User: The target is a RiboL-PSP-HEPN domain-containing protein from Gammaproteobacteria.

Target sequence: MTETIEEKIERFKDYNRTLIAAAISKKNRRYQGLPAKLLLCSIFDSLSIAAFPNEDKVGKRYKQTIADHTEWTDHDRVSLLQLNGVMKRIDNISSNFEELKNWVSVETSKKFPSTTRMLSPNIGLNNDPFLSEVLAHWPMKADGNPEKLGKLWPEDLTHRGLFWKYRNKLAHEFRLPGKGSQSPFRWEHEPYYQEMSTITDVDPVNGLIFDNHWELIYPTGFFLNIVKESLDSIYLKYMHEKTSPFLLYDESDLWL

Starting binder: RRRKLDIRFPNIDPDDDDDEEVVEAFEEQLYEAAKDYPDDLTDRLYRAIDRFIEELREELKERQ

In silico complex, binder last:
């Protein structure tokens, strides 16, 4: 008997659900979730092909799948922390960026206060501005396009752009980006900023000496949510359209 | 010679319902990191860690 379109779509969904379940097994959640994150990103890469089979650029379809096939509304927000850090690291930044630099510095200081008490609430992504607000301060060329910040376009600093960069670190280096650490006791489902403390000295009078900084954390549970949401969205798209998720795959025996 | 310390950990979110479990894990993490340093620094570090953890627990108790 020939498989119907609906049966093909159900098989696609069931197959991906099986891969997701394997990705989040207990052993894969070791090392700050590195193996699970890597496997979940690989599954998401495959889902992005199903979502955008005509887009050959992996990064573009990855980011477009985040935008179109997830519930993550914060994907279009710009990380103030990362943008501020990039601006501080660029030698001889163009004077055209002075307005952006001043605005980012003020906003970062307001939203990421330094503490001295080792107690600081995690900060959600909803404190980051949307790309449109950042672009209002970004220098524009005569053609209306934004000027590059070093080698970066504004989209590269959105959370979807940063999540793509995160995936690249996992896939190519098998390392988690940054110095932050997700909680070993929680299966966190949303990204957040956490303040990190570093003990740099011990003083007989003052005790422990701290140096603090903020880090952006994409926790393992968030990767799981992104993949599950995209699978559900893509499933519904195919069920509505009555098309095969396999149409653009090469079906030849030549698997090179 | 005196080594610079580089012991990193996330700050505690006081809005977390599992504060004591987090503090215990944090304390364990600090002591494990301290073992990597020379004995004379380790002893001072242990005492400073004990004092800090006691103060942290008192502050968390006062917030509740």
């Amino acid at each position: 008997m020939t498989e119907t379109i609906e049966e093909k779509i159900e098989r696609f969904k069931d197959y991906n659900r099986t891969l997701i379940a394997a990705a989040i097994s207990k052993k894969n959640r070791r090392y700050q979730g590195l193996p699970a994150k890597l496997l979940l990103c690989s599954i998401f890469d495959s889902l992005s092909i199903a979502a955008f089979p005509n887009e050959d650029k992996v990064g573009k379809r990855y980011k477009q799948t985040i935008a179109d096939h997830t519930e993550w509304t914060d994907h279009d927000r710009v990380s103030l922390l990362q943008l501020n850090g990039v601006m501080k690291r660029i030698d001889n930044i163009s004077s055209n960026f002075e307005e952006l630099k001043n605005w980012v510095s003020v906003e970062t200081s307001k939203k990421f206060p330094s503490t001295t008490r080792m107690l600081s609430p995690n900060i959600g992504l909803n404190n980051d501005p949307f790309l449109s607000e950042v672009l209002a301060h970004w220098p524009m060329k005569a053609d209306g396009n934004p000027e590059k910040l070093g080698k970066l376009w504004p989209e590269d600093l959105t959370h979807r752009g940063l999540f793509w960069k995160y995936r690249n670190k996992l896939a190519h280096e098998f390392r988690l980006p940054g110095k932050g650490s997700q909680s070993p006791f929680r299966w966190e489902h949303e990204p957040y900023y956490q303040e990190m403390s570093t003990i740099t000295d011990v003083d007989p009078v003052n005790g422990l000496i701290f140096d603090n900084h903020w880090e952006l954390i994409y926790p393992t549970g968030f990767f799981l949510n992104i993949v599950k949401e995209s699978l559900d969205s893509i499933y519904l798209k195919y069920m509505h359209e009555k098309t095969s998720p396999f149409l653009l795959y090469d079906e030849s025996d030549l698997w090179l | 010679r005196r080594r610079k310390l580089d012991i990193r950990f996330p700050n505690i979110d006081p809005d977390d319902d599992d504060d004591e479990e987090v503090v215990e894990a944090f304390e364990e993490q600090l002591y494990e990191a301290a073992k990597d340093y020379p004995d004379d620094l380790t002893d001072r570090l242990y005492r400073a860690i004990d004092r800090f953890i006691e103060e942290l627990r008192e502050e968390l108790k006062e917030r509740q």

Reply: All structures and binding effects here are predicted by computation, not measured in a laboratory.

User: What do Phe9Gln and Ala25Phe do to the binder?

Reply: The pair is predicted to bind much worse, with no reliable placement on the target. Phe9, in the binder's strand, originally lies against the target's Met118, Ser197, Ile199 and Phe210, while Ala25, in the first helix, meets target Phe185. Polar glutamine may suit that greasy patch poorly, or the new ring may crowd Phe185.

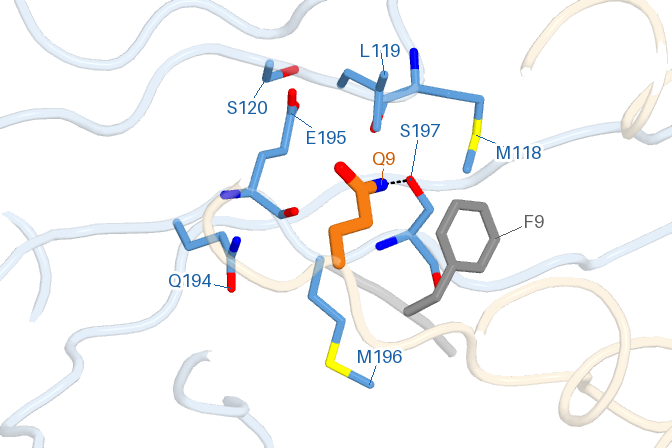
Phe9Gln near target Met118 and Ser197, with the old side chain gray, the new one orange and target residues blue. In every panel, a dashed line is a polar contact in that particular model; the text follows the consensus of the predictions, so the two can differ.

User: What about Pro10Ala with Asp13Asn?

Reply: The modelled interaction gets stronger, making this the best design so far. Ala10 keeps proline's contacts with target Gln194 and Met196. In the following loop, Asn13 stays against target Pro121 and rests on Asn122, where aspartate hydrogen-bonded to the backbone. A less constrained strand or a less charged loop could help, but neither substitution is tested alone.

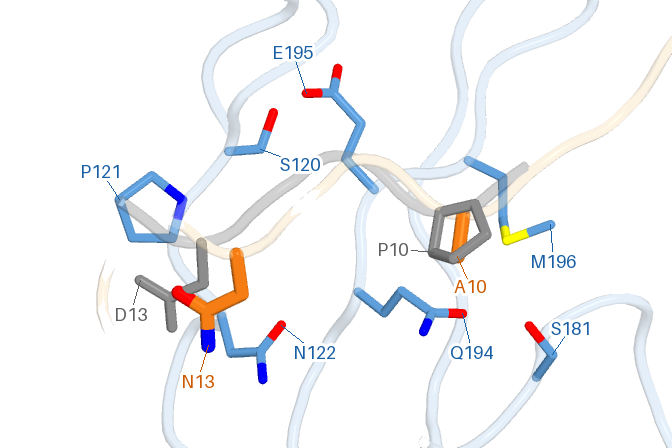
Pro10Ala and Asp13Asn with target Pro121, Asn122, Gln194 and Met196.

User: Building on that, what happens with Glu21Asp and Phe52Leu?

Reply: Predicted binding is about the same, and neither is kept. The shorter Asp21 loses touch with target Phe185. In the second helix, Leu52 meets target Met118, Leu208 and Phe210 just as phenylalanine does, suggesting that a nonaromatic hydrophobic side chain can serve here.

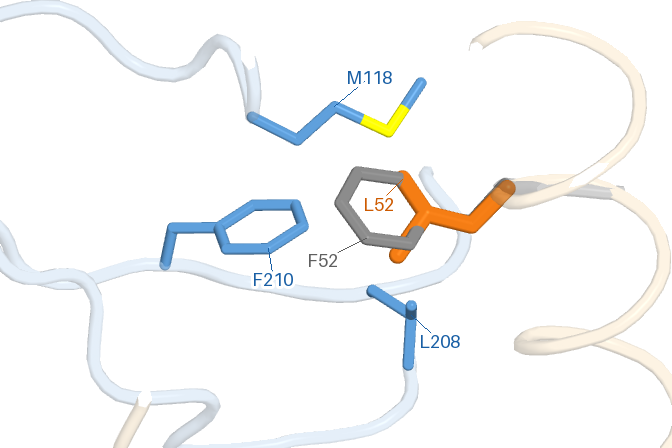
Phe52Leu beside target Met118, Leu208 and Phe210.

User: How does Asn11Leu fare?

Reply: It is disfavored by the calculation. Asn11, just past the binder's strand, hydrogen-bonds to the target's Ser120, Glu195 and Ser197 and the backbone of Arg117. Leucine occupies the same site but keeps only the backbone bond to Glu195, probably leaving polar partners unsatisfied.

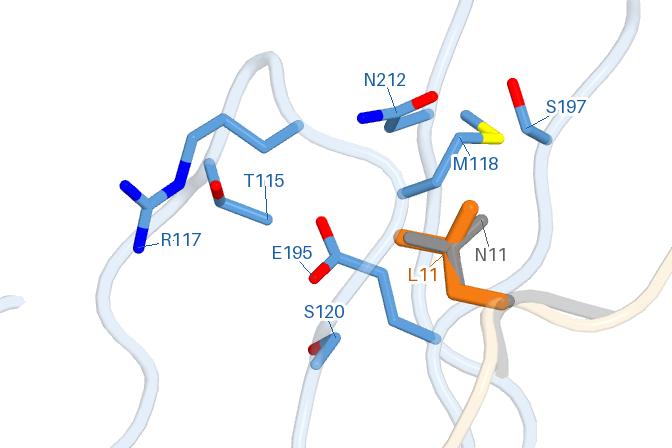
Asn11Leu among target Arg117, Ser120, Glu195 and Ser197.

User: And Asp15Trp with Glu59Gln?

Reply: The modelled interaction gets much weaker. Trp15 leans on target Pro121, which aspartate only grazes. Gln59, in the second helix, touches target Met118 and Leu119 but lacks glutamate's salt bridge to Arg117. The binder's Asn11 also loses its bond to Arg117, and Pro14 leaves Pro121. Either the lost charge pair or the bulkier loop could be responsible.

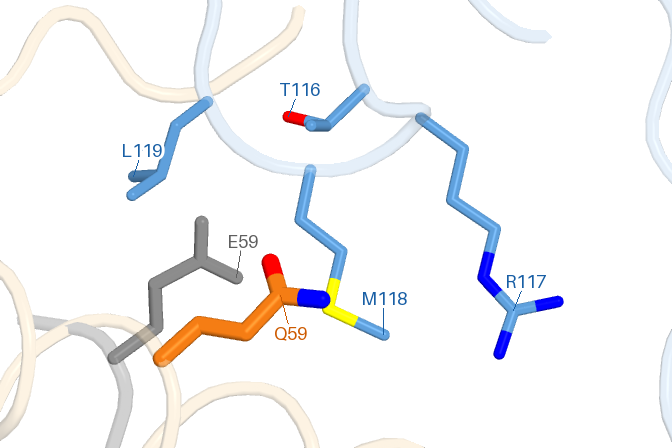
Glu59Gln near target Arg117, Met118 and Leu119.

User: What do Arg2Gln and Ile49Ala do?

Reply: The calculation shows little difference, so neither is carried forward. Position 2 has no lasting target contact with either residue, and position 49 only brushes target Leu208. The binder's Ala48 gains contact with Gly207 while Ile7 and Phe9 lose some packing, with no evident net cost.

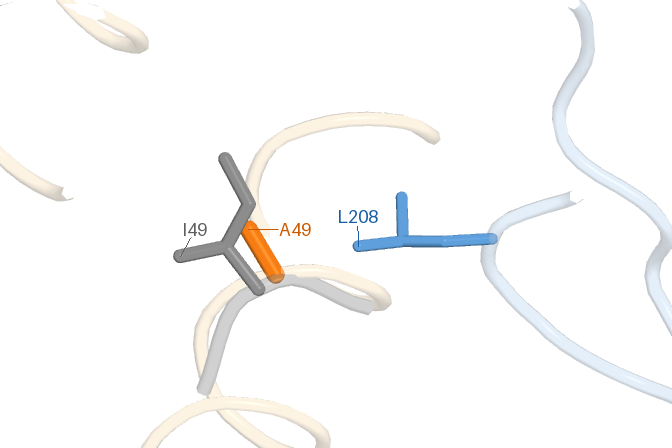
Ile49Ala beside target Leu208.

User: What about Asp17His with Glu55Leu?

Reply: This variant is predicted to bind worse. His17, in the loop, trades a salt bridge with target Arg186 for a hydrogen bond to Ser183 and contact with Phe185 and Arg186. Leu55 newly reaches target Met118, while the binder's Asn11 loses its hold on Arg117, Met118 and Ser120. The gains apparently fail to offset the losses.

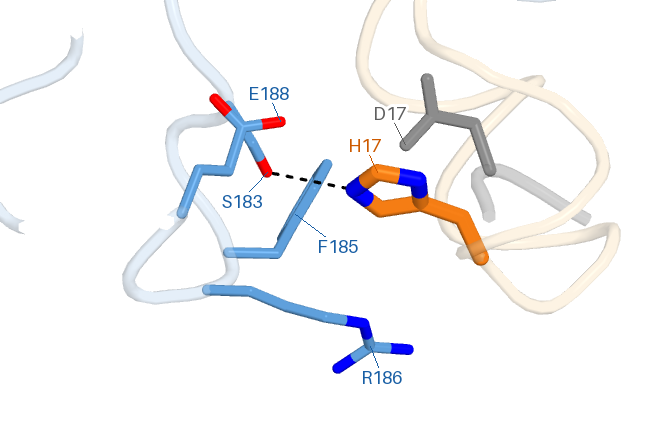
Asp17His near target Ser183, Phe185 and Arg186.

User: Does Ile12Val matter?

Reply: Yes, the modelled interaction weakens. Valine keeps this loop position's backbone bonds to target Met118 and Ser120 and its contact with Leu119. Farther along, however, Asn13 leaves target Asn122 and Asp17 loses Arg186. The extra carbon of isoleucine may help seat the loop.

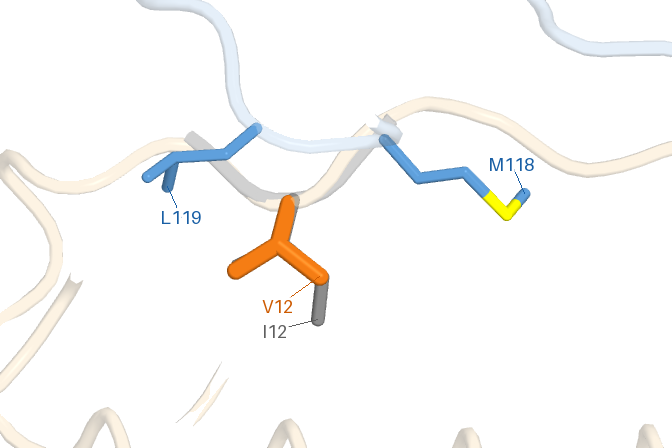
Ile12Val beside target Met118 and Leu119.

User: What happens with Leu5Ala?

Reply: It is strongly disfavored by the calculation. Leu5, near the binder's N-terminus, rests against the target strand at Ile199, Thr200 and Asp201. Alanine only skims Ile199 and Thr200, so a methyl group seems too small to anchor this segment.

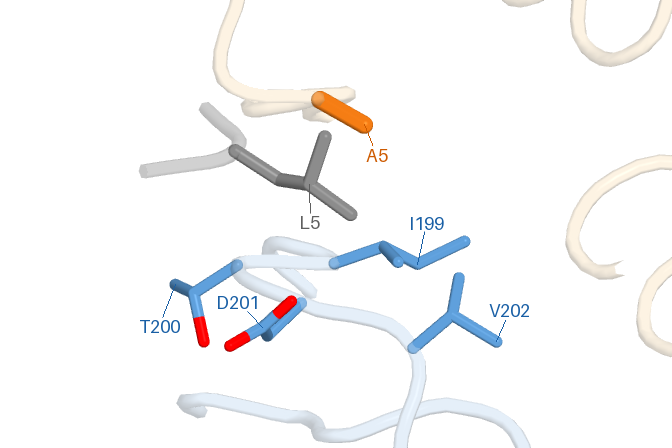
Leu5Ala beside target Ile199, Thr200 and Asp201.

User: And Val22Asp?

Reply: Predicted binding is worse. Val22, in the first helix, sits against target Phe185, whereas aspartate makes no stable contact, as might be expected of a charge facing a nonpolar ring. The binder's Asp18 replaces Asp17 as the partner of Arg186, and Glu55 pairs with Arg117, but these salt bridges apparently do not compensate.

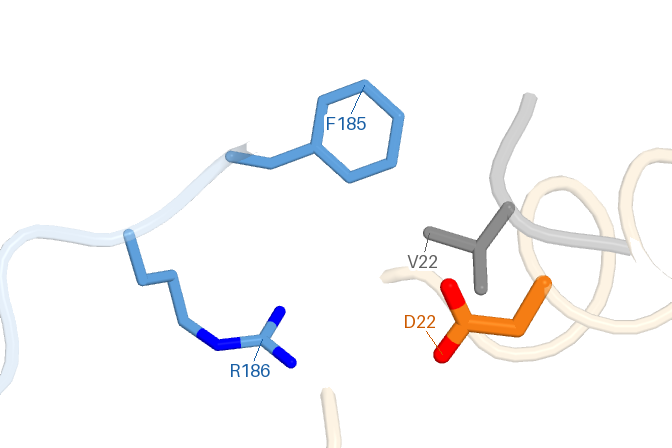
Val22Asp near target Phe185 and Arg186.

User: How do Arg8Asn and Ile12Phe fare together?

Reply: They are predicted to bind far worse, and the binder finds no dependable position. Removing Arg8 from the strand should relieve repulsion from target Lys179, though it also removes their contact. A ring at position 12 might crowd Leu119 and disturb the backbone bonds to Met118 and Ser120. Without a trustworthy structure, the cause stays uncertain.

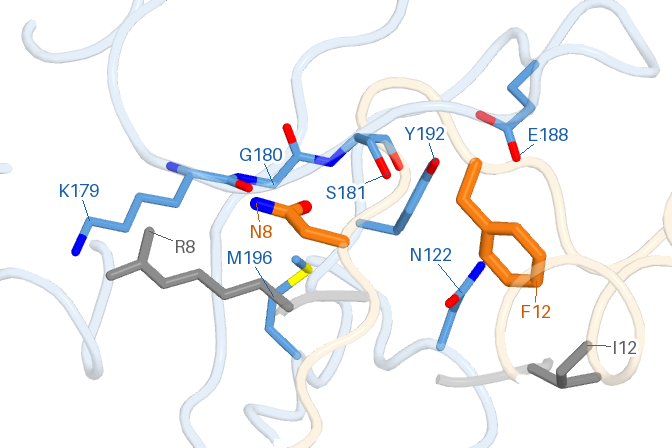
Arg8Asn and Ile12Phe laid onto the earlier design's pose, with target Asn122, Lys179 and Met196.

User: What does Leu5Val do?

Reply: The calculation favors it, and it becomes the best design so far. Valine retains contact with target Ile199, Thr200 and Asp201 and makes a backbone hydrogen bond to Thr200. The binder's Arg3 now reaches Thr200 and forms a salt bridge with Asp211, while Lys4 meets Asp201. Valine's β-branching favors an extended backbone, which may align this segment while providing bulk that alanine lacks.

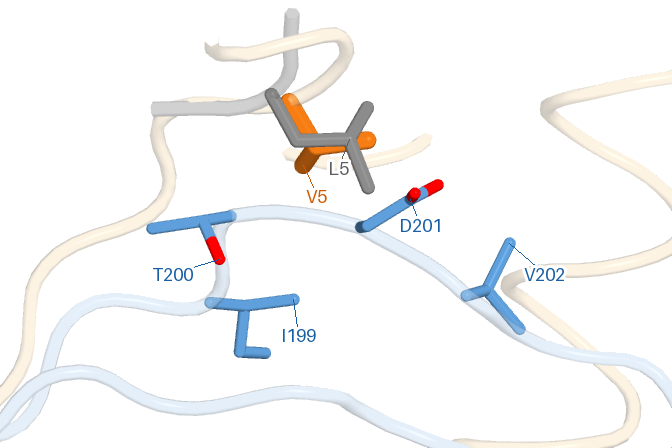
Leu5Val beside target Ile199, Thr200 and Asp201.

User: With Val5 in place, what about Asn11Leu plus Ile12Val?

Reply: The modelled interaction becomes much weaker. Both positions keep their backbone bonds, but Leu11 cannot hydrogen-bond through its side chain to target Ser120, Glu195 or Ser197. The binder's Asp16 and Asp17 also release Arg186. Each substitution is disfavored alone on the earlier design, so both probably contribute.

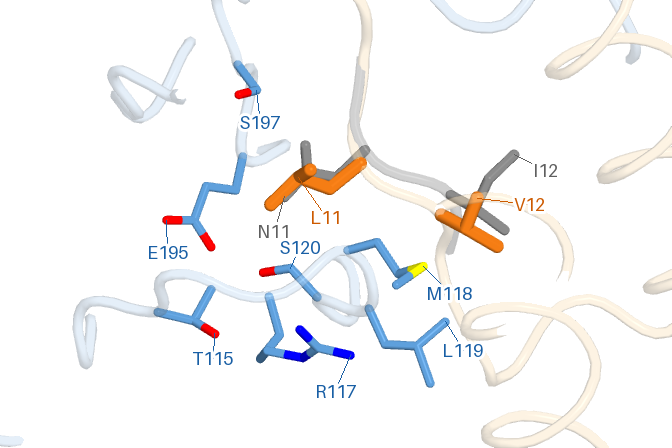
Asn11Leu and Ile12Val with target Met118, Leu119, Ser120, Glu195 and Ser197.

User: And Asp6Asn with Asn11Leu?

Reply: This pair is also heavily disfavored by the calculation. Position 6 only grazes target Thr198 and Ile199, before and after. Leu11 again gives up the side-chain hydrogen bonds, and the binder's Arg3 and Lys4 lose the contacts gained with Val5.

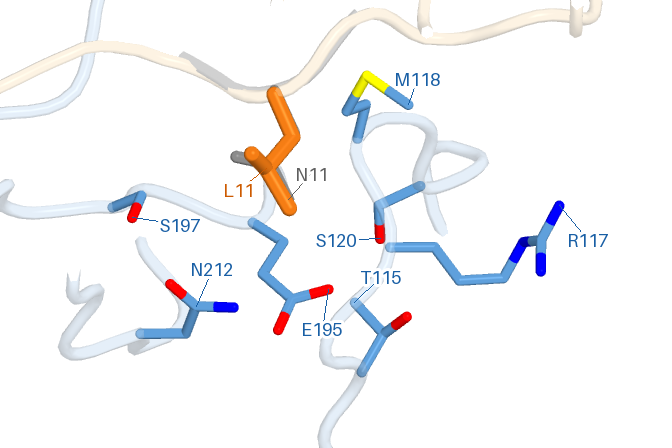
Asn11Leu among target Ser120, Glu195 and Ser197.

User: What does Asn11Leu do alone on this design?

Reply: It is predicted to bind worse, though less severely than in either pairing. Leucine still touches target Met118, Ser120 and Glu195, pointing to the missing hydrogen bonds as the likely cost. The comparison suggests that Asp6Asn adds a penalty in the preceding variant, which its own contacts do not explain.

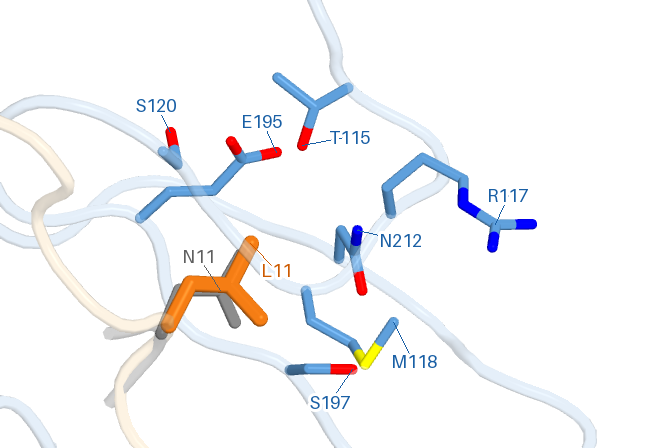
Asn11Leu near target Met118, Ser120 and Glu195.

User: What about Asn11Val?

Reply: The modelled interaction is far weaker. Valine touches target Leu119, Ser120, Glu195, Met196 and Ser197 but, like leucine, has no polar group to offer them. The binder's Asp16 and Asp17 lose Arg186 as well. Nonpolar contact seems a poor replacement for asparagine's amide.

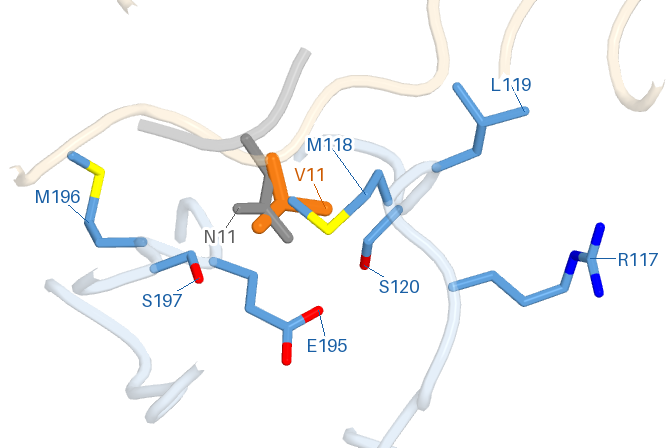
Asn11Val among target Leu119, Ser120, Glu195 and Ser197.

User: How do Arg3Pro and Phe9Leu fare?

Reply: Predicted binding falls sharply, and neither is kept. Pro3 still touches target Thr200 but cannot form the salt bridge to Asp211. Leu9 keeps the backbone bond to Ser197 yet meets Met118 instead of Ile199 and Phe210. The binder's Asn11 also loses hydrogen bonds to Ser120 and Glu195. Either substitution could drive the decline.

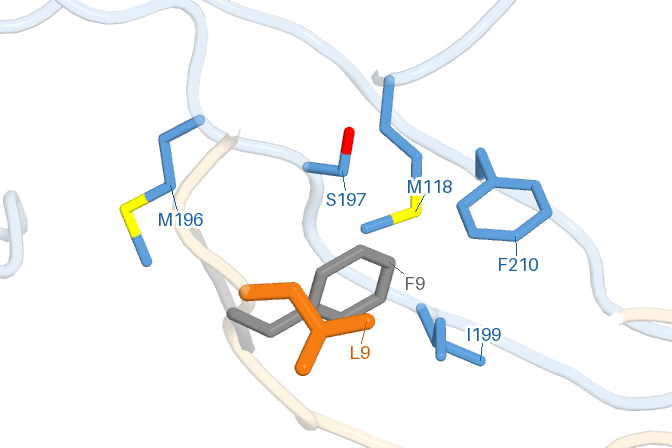
Phe9Leu near target Met118, Ser197, Ile199 and Phe210.

User: Which design is best overall?

Reply: The one carrying Leu5Val, Pro10Ala and Asp13Asn. It is predicted to bind much better than the starting binder, with a confidently modelled interface.

Its sequence: RRRKVDIRFANINPDDDDDEEVVEAFEEQLYEAAKDYPDDLTDRLYRAIDRFIEELREELKERQ

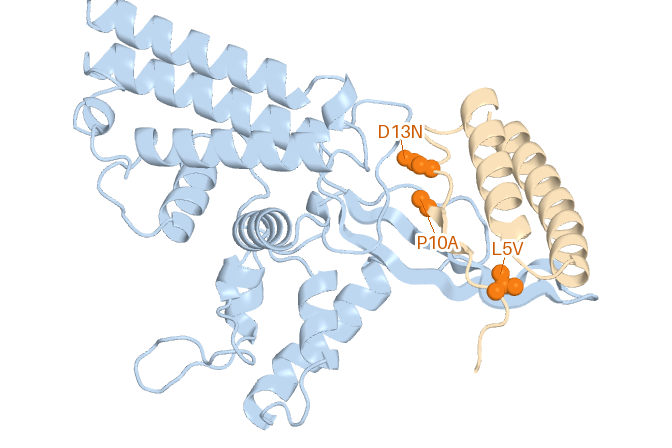
The final complex, with the target pale blue, the binder pale orange and side chains that differ from the start as orange spheres.

User: What does this target want from a binder?

Reply: The predictions favor an extended segment whose backbone pairs with the target strand from Glu195 to Thr200, followed by a loop bonding to Met118 and Ser120. The clearest binder preferences are valine at 5, over leucine and especially alanine; asparagine at 11, for target Ser120, Glu195 and Ser197; isoleucine at 12, against Leu119; and nonpolar valine at 22, against Phe185. Ala10 and Asn13 are favored as a pair.

With evidence only from combined substitutions, the predictions also support keeping Phe9 against target Ile199 and Phe210, along with the binder's Arg3, Asp17 and Glu59, which pair with target Asp211, Arg186 and Arg117, respectively. Position 52 appears to accept phenylalanine or leucine, and positions 2, 21 and 49 seem tolerant.

The calculations argue against shrinking position 5 to alanine or 12 to valine, placing aspartate against Phe185, or trading Asn11's hydrogen bonds for hydrophobic contact.